Design review of a minibinder against a Dialister micraerophilus nitroreductase

Target nitroreductase sequence: MEFEKVLENRKTVREYTNEKIPSSMVDELLNAAIRVPVGMHNDEGYAIVSISDEKILKSITEESIKSGAKKDPLYGVPLVIIACKTEKAIENLVDFDCGIIVENIHLKATELGLSSVILRGFVGHLGEKAQYLKLFGLGNDIKPVIAIGIGYAKKSDSVKPSKRNFKIIRVEG

Starting binder sequence, 76 residues: MSEAEKEAVRAELNKMTLPELEVFYDALAAEMIAAREAGDDSPEAKQRRSDDTDTALLTIKRIDEAQEEQKRRAAQ

Folding the sequences together gives this model.
Amino acid sequence: MEFEKVLENRKTVREYTNEKIPSSMVDELLNAAIRVPVGMHNDEGYAIVSISDEKILKSITEESIKSGAKKDPLYGVPLVIIACKTEKAIENLVDFDCGIIVENIHLKATELGLSSVILRGFVGHLGEKAQYLKLFGLGNDIKPVIAIGIGYAKKSDSVKPSKRNFKIIRVEG
Amino acid sequence: MSEAEKEAVRAELNKMTLPELEVFYDALAAEMIAAREAGDDSPEAKQRRSDDTDTALLTIKRIDEAQEEQKRRAAQ
Repeated sequence: MEFEKVLENRKTVREYTNEKIPSSMVDELLNAAIRVPVGMHNDEGYAIVSISDEKILKSITEESIKSGAKKDPLYGVPLVIIACKTEKAIENLVDFDCGIIVENIHLKATELGLSSVILRGFVGHLGEKAQYLKLFGLGNDIKPVIAIGIGYAKKSDSVKPSKRNFKIIRVEG
Repeated sequence: MSEAEKEAVRAELNKMTLPELEVFYDALAAEMIAAREAGDDSPEAKQRRSDDTDTALLTIKRIDEAQEEQKRRAAQ
């Protein structure tokens, strides 16, 4: 898919089929996750967690609902990728770098014919559950920052391109 | 793992105190991480990882229940 087409097609999707993502595509998404400009070249400040185990995702959903979530915080996605900070993170760069990471995954997912949704509320809840962090190999020194849920969209959206209202100021000669 | 196998695991977990559950879970998690890093894609290794996932999730639930029981007893 041409990059311009990726920019046109990218959107947030909140309804997914139960179709699993091929492992080769998961590998491509993870490769995209690390091909980003992080501040100060601080690669060791981050860890990327990929969760495709259906039992684990279902357990996280059930725990979130038990803790007060009104709907499935994962929207039924078959894959969640989490950008985490390590103890080597430079704290004031973390949100910017993790945002870059998940946006690169979001665009790569679109190129592959997948859909995705950036997950913020889920991350806070997960960070409070030491048993899940241990299961992922994450110690107390590694904290979830932001995640992205990825899957096949449940229906084809005939969504018109939305008009964007960003203020653009050009300072030209 | 079958439902009968899961029920047998639950029965064993119910015999453990909260400290014993925590020790058991830490050991299981470490073993699962090591197995994941070993990268064995054989059907036997995949089945073992799947069974270990079932056991880990059951253990998390049991730990949560044991912690709530402990809180209730302390409040009496």

The site on the target was mostly helical. One stretch contributed K55, I56, S59, E63 and K66, and another contributed Q131, Y132, K134, L135 and F136, with D53, K129 and G137 in loops. The surface thus mixed hydrophobic side chains with several lysines.

In the starting binder, helix 2 presented Y25, D26, M32, I33 and R36 to the target segment from Q131 to G137. Helix 3 placed S50, T53, D54 and L57 around target K55, I60 against target Q131 and Y132, and D64 near target E63.

All structures here were predicted, and the binding outcomes were computed from them rather than measured. Each mutant was made from the incumbent, the best design up to that point, and compared with it. Edits always refer to binder residues.

1. L57E underperformed the starting design in silico by a wide margin. On binder helix 3, L57 had rested against target K55 and S59, whereas the glutamate mutant could not be placed on the target with confidence. A nearby lysine might seem to invite an acid, but the leucine probably used the hydrocarbon part of that side chain, in a spot where burying a charge was costly. The edit was dropped.

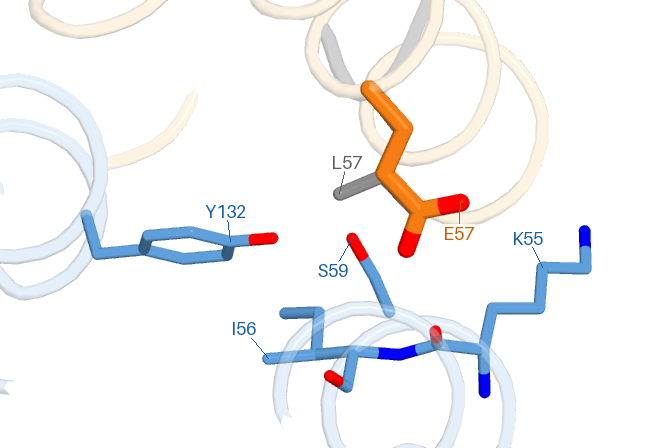
L57E laid onto the earlier design's pose, with the old side chain in gray, the new one in orange, and target K55, I56, S59 and Y132 in blue. Each close-up shows one of several predicted models, with close polar atoms joined by dashes; the discussion ignores those that don't recur across predictions.

2. A29F/R36D sharply decreased predicted affinity and was discarded. On helix 2, binder A29 had only grazed target K134, while R36 had hydrogen-bonded to the backbone of target L135. No reliable pose emerged for the mutant. Phenylalanine may have been too bulky, and aspartate cannot donate a hydrogen bond as arginine does, but the two effects could not be separated.

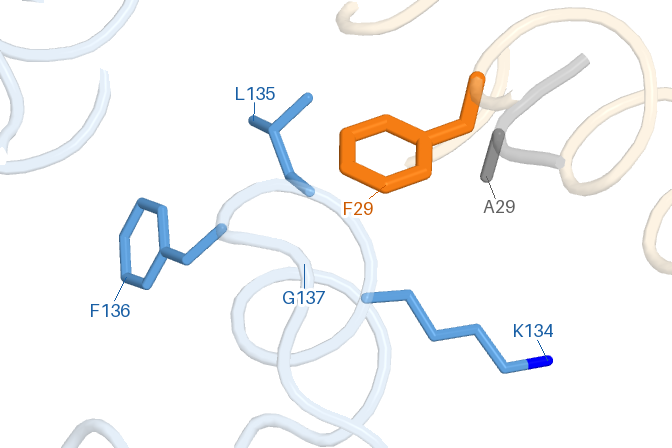
A29F, shown with target K134, L135, F136 and G137.

3. D54S/I63K left predicted affinity about the same. Serine at binder position 54 gave up the salt bridge and most of the contact with target K55. Farther along helix 3, K63 packed against target Q131 and hydrogen-bonded to it, where isoleucine had scarcely reached. Binder Y25 and A56 also gained contact with target L135. Gains and losses may have cancelled, and the starting design remained the incumbent.

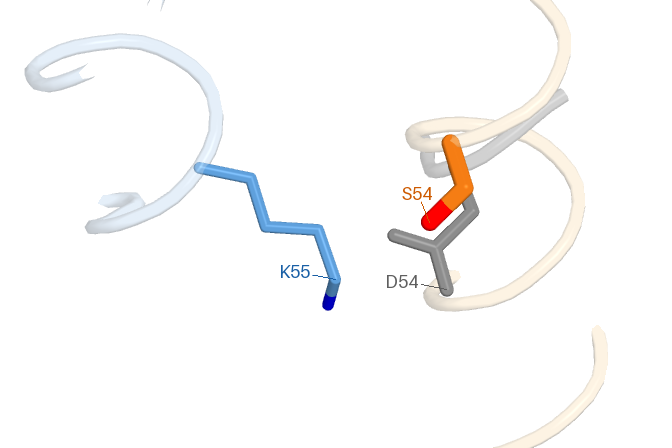
D54S beside target K55.

4. L57I performed on a par with the incumbent in silico and was not adopted. Isoleucine lay against target K55 and S59 just as leucine had. Taken with L57E, this suggested that hydrophobic character mattered more at this position than the exact branching of the side chain.

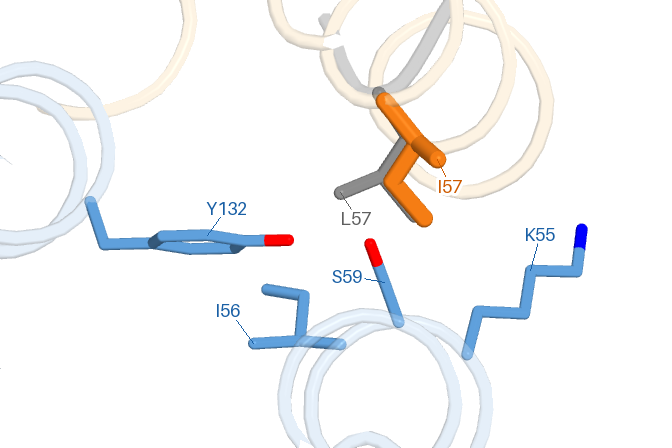
L57I with target K55, I56, S59 and Y132.

5. With Y25F, predicted affinity increased, and the mutant became the incumbent. The tyrosine on helix 2 had packed against target Q131 and K134 and hydrogen-bonded to the Q131 backbone. Phenylalanine lost that bond but kept the packing and added target L135, while binder D26 and A29 settled against target K134. Removing the hydroxyl may have let the ring and its helix sit more snugly, outweighing a hydrogen bond that water could also supply.

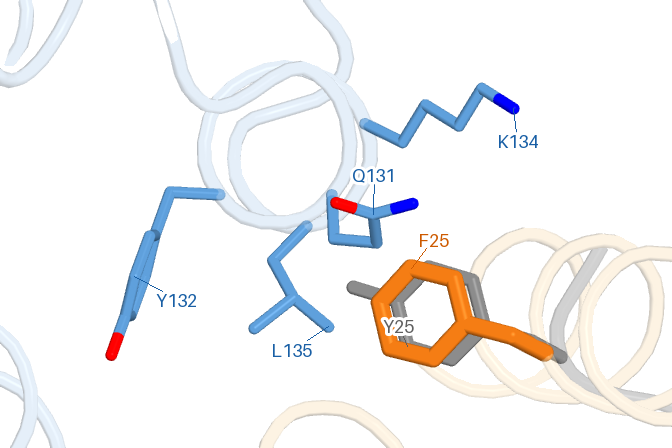
Y25F among target Q131, Y132, K134 and L135.

6. S50D made no appreciable difference to predicted affinity. On helix 3, the serine's hydrogen bond to target K55 became a salt bridge. Charged groups pay a price for shedding water, and binder D54 already paired with this lysine, so a second acid may have had little to add. Serine was retained.

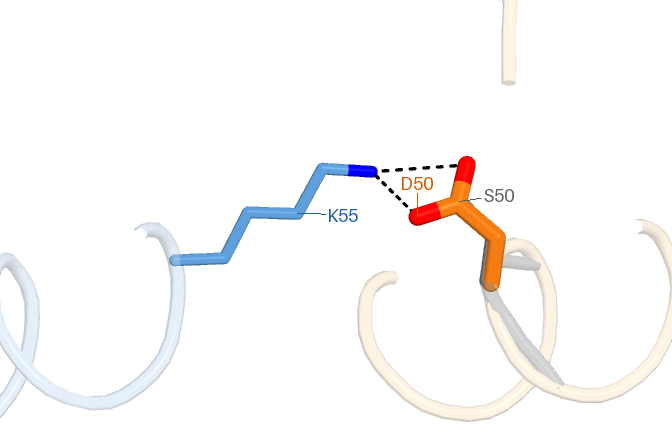
S50D next to target K55.

7. D64S outperformed the incumbent in silico and was carried forward with Y25F. The aspartate on helix 3 had formed a salt bridge with target K129, but had also sat close to the negative charge of target E63. Serine hydrogen-bonded to E63 instead. Elsewhere, binder L57 gained contact with target I56, and binder A29 lost its packing against target K134. Turning a repulsion into a hydrogen bond was apparently worth more than the lost salt bridge.

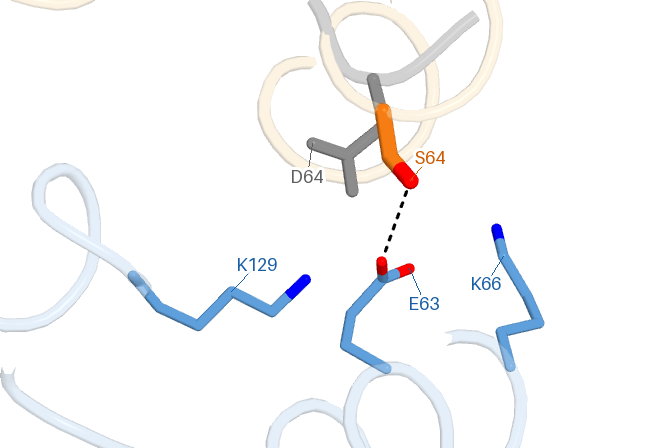
D64S with target E63, K66 and K129.

8. After E65G, predicted affinity was essentially unchanged. The glutamate on helix 3 had only brushed target K66, and glycine made no lasting contact. The position appeared to contribute little to the interface, and even glycine's poor helix propensity carried no evident cost. The incumbent stayed.

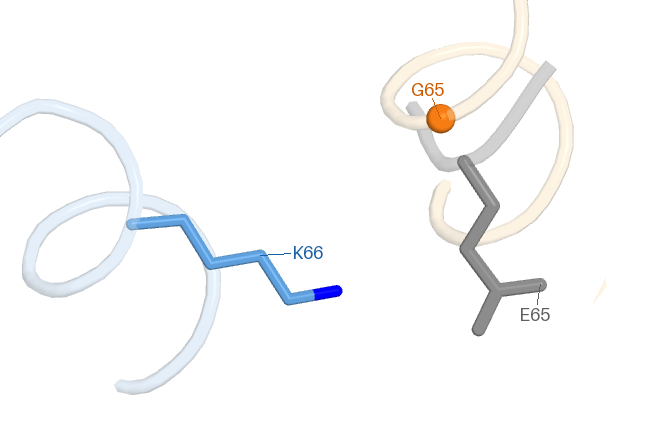
E65G and target K66.

9. I33V/Q67E increased predicted affinity, and both edits joined the incumbent. On helix 2, valine kept isoleucine's contact with target G137. On helix 3, Q67 had made no consistent contact, and E67 came just within reach of target K129. Binder R36 added a hydrogen bond to the backbone of target F136, and binder A29 again packed against target K134, although binder D54 lost its packing against target K55. The smaller valine may have let helix 2 sit closer, and the glutamate may have attracted K129, but neither edit was tested alone.

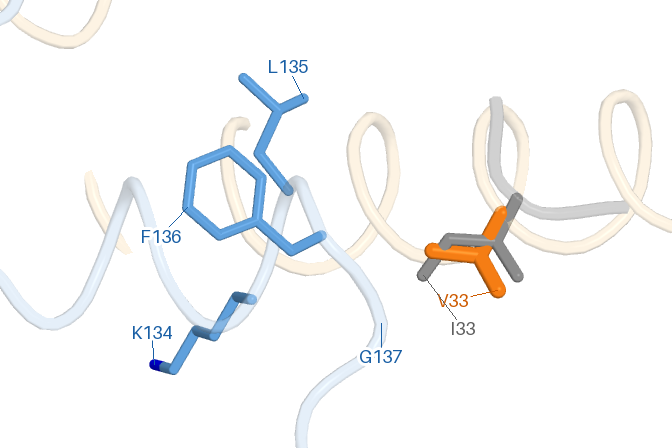
I33V, shown with target K134, L135, F136 and G137.

10. D26Y underperformed in silico and was set aside. The aspartate on helix 2 had both packed against target K134 and formed a salt bridge with it. Tyrosine preserved only the packing, which pointed to the charge pair as the valuable part of the contact.

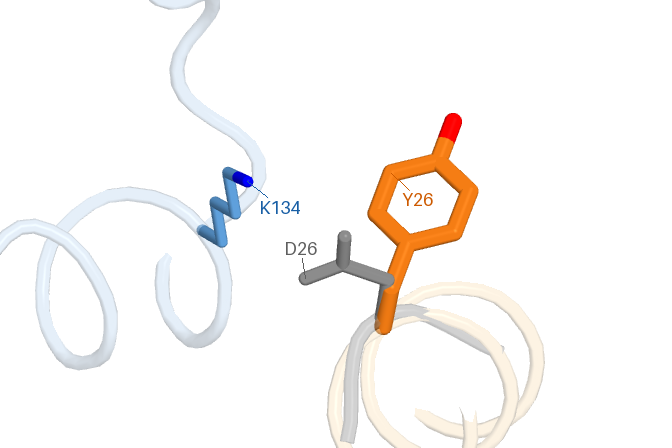
D26Y beside target K134.

11. D41S roughly matched the incumbent in silico and was not kept. The position lay in a binder loop, where neither side chain held a contact with the target. Binder D54 recovered its packing against target K55, with no apparent benefit.

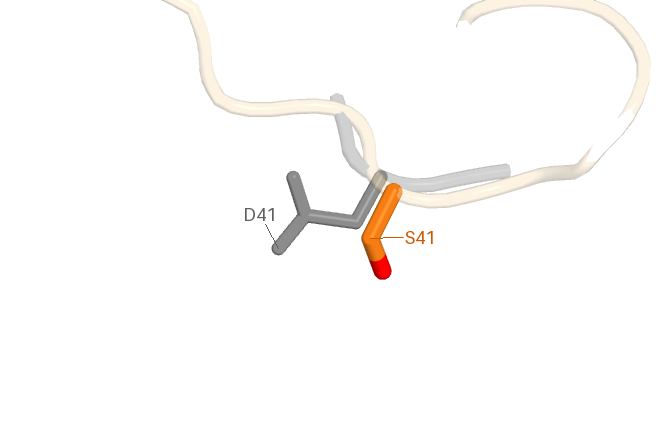
D41S, with no target residue close enough to be drawn.

12. F25M caused a large decrease in predicted affinity. In this incumbent, binder F25 packed steadily only against target Q131, and methionine hardly reached that residue. Packing was also lost between binder D26 and target K134, binder V33 and target G137, and binder I60 and target E63, although binder D54 gained it with target K55. Losses on both helices suggested that the rigid ring helped seat the whole binder in a way that a flexible chain could not. Phenylalanine stayed.

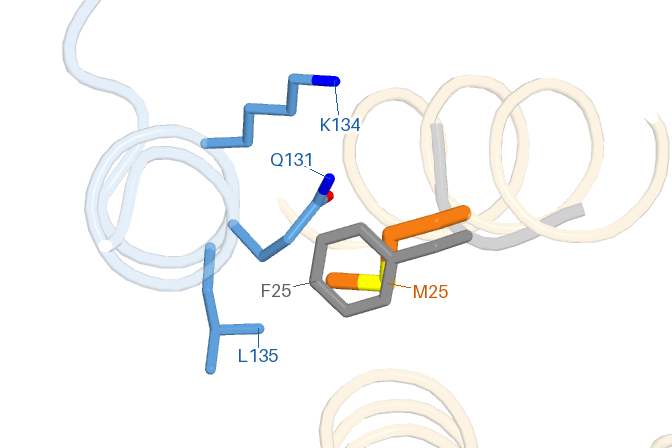
F25M with target Q131, K134 and L135.

13. With D26V, predicted affinity decreased, and the incumbent was unchanged. Valine still lay against target K134 but could not form the salt bridge. A small aliphatic residue had now fared like a large aromatic one, making the missing charge a likelier cause than size.

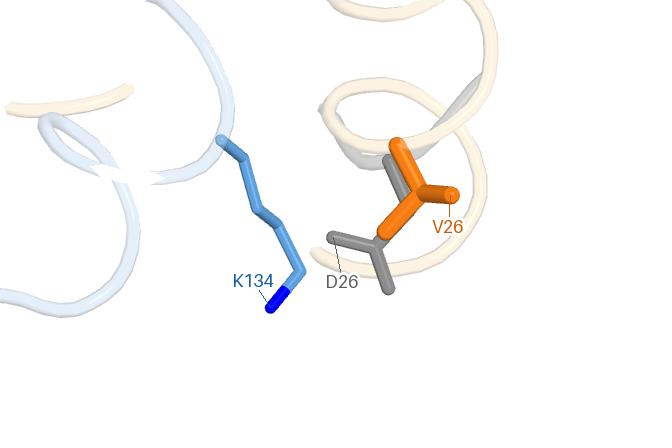
D26V next to target K134.

14. R36L underperformed the incumbent in silico and was rejected. From helix 2, the arginine had hydrogen-bonded to the backbone of target L135 and F136, where a target helix gave way to a loop. Leucine made no sustained contact. Backbone carbonyls at the end of a helix are good partners for a long, positively charged donor, and leucine probably lacked both the reach and the chemistry.

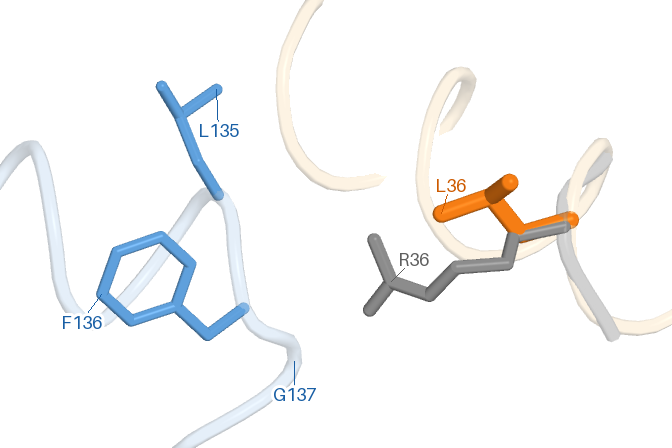
R36L with target L135, F136 and G137.

15. K61E left predicted affinity about level. The lysine on helix 3 had made only glancing contact with target E63 and K66, whereas glutamate formed a salt bridge with K66. As with S50D, a new charge pair brought no clear gain, perhaps because it was exposed to water or offset by the nearby target E63. The edit was not carried forward.

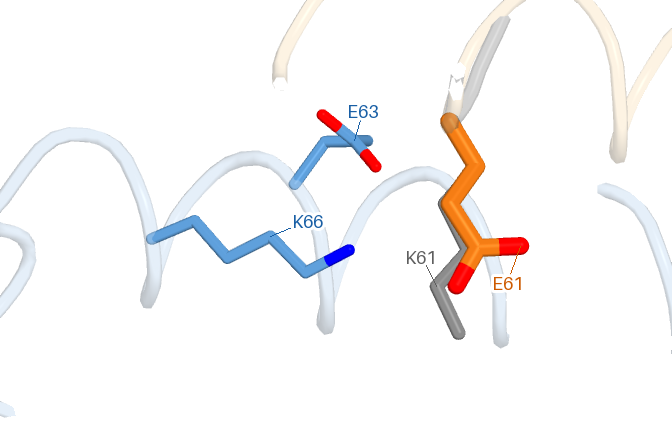
K61E with target E63 and K66.

16. D26F underperformed heavily in silico, and aspartate was retained. Like tyrosine and valine, phenylalanine kept the packing against target K134 and lost the salt bridge. The missing charge fitted all three outcomes, but the contacts did not explain why this one was more severe.

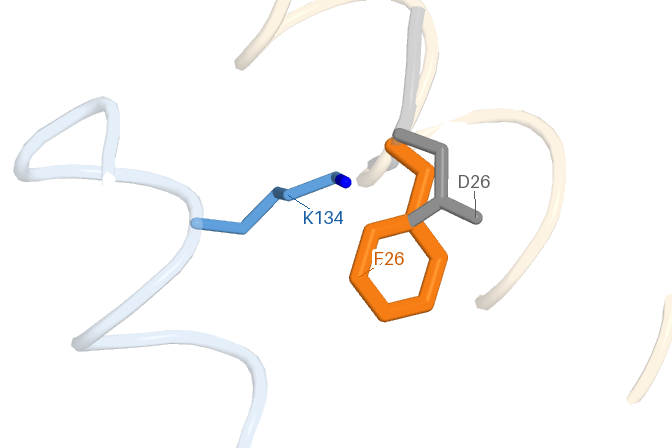
D26F beside target K134.

17. For F25L/A38E, predicted affinity decreased steeply, and neither edit was kept. Leucine still packed against target Q131, and binder position 38, also on helix 2, had no stable target contact before or after. Binder R36 lost its hydrogen bond to target F136, and binder I60 lost its packing against target E63. New packing of binder A29 and A56 against target L135, and of binder D54 against target K55, did not compensate. A shifted fit without the aromatic ring would agree with F25M, but a contribution from A38E could not be excluded.

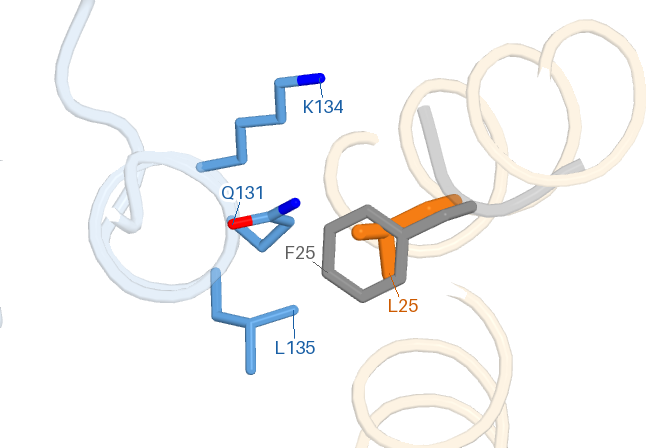
F25L, shown with target Q131, K134 and L135.

The best design was mutant 9, which carried Y25F/I33V/D64S/Q67E. It far outperformed the starting design in silico, and its interface was predicted with confidence.

Final binder sequence: MSEAEKEAVRAELNKMTLPELEVFFDALAAEMVAAREAGDDSPEAKQRRSDDTDTALLTIKRISEAEEEQKRRAAQ

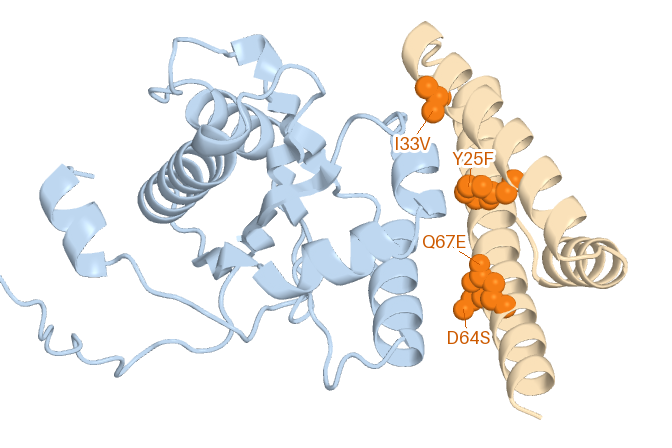
The whole final complex, with the target in pale blue, the binder in pale orange, and the side chains that differ from the start as orange spheres.

On binder helix 2, the predictions favored phenylalanine at position 25 against target Q131, an acid at 26 paired with target K134, and arginine at 36 bonded to the backbone of target L135 and F136. Between them, binder A29, M32 and V33 supplied nonpolar contact with target K134, L135 and G137, respectively, though none of these was varied alone.

On binder helix 3, they favored leucine or isoleucine at 57 against target K55 and S59, and a small, neutral hydrogen-bonding residue such as serine at 64, facing target E63. Binder T53, I60 and I63 completed the packing, and binder S50 and D54 made polar contacts with target K55. Glutamate at binder position 67 was supported only in combination with V33.

The predictions argued against an acid at binder position 57 or 64, a hydrophobic replacement at 26 or 36, and loss of the ring at 25. Although the site was rich in lysines, extra salt bridges from binder positions 50 and 61 left predicted affinity about the same, as did edits at the peripheral positions 41 and 65. The charge pair most clearly worth preserving was the one between binder D26 and target K134.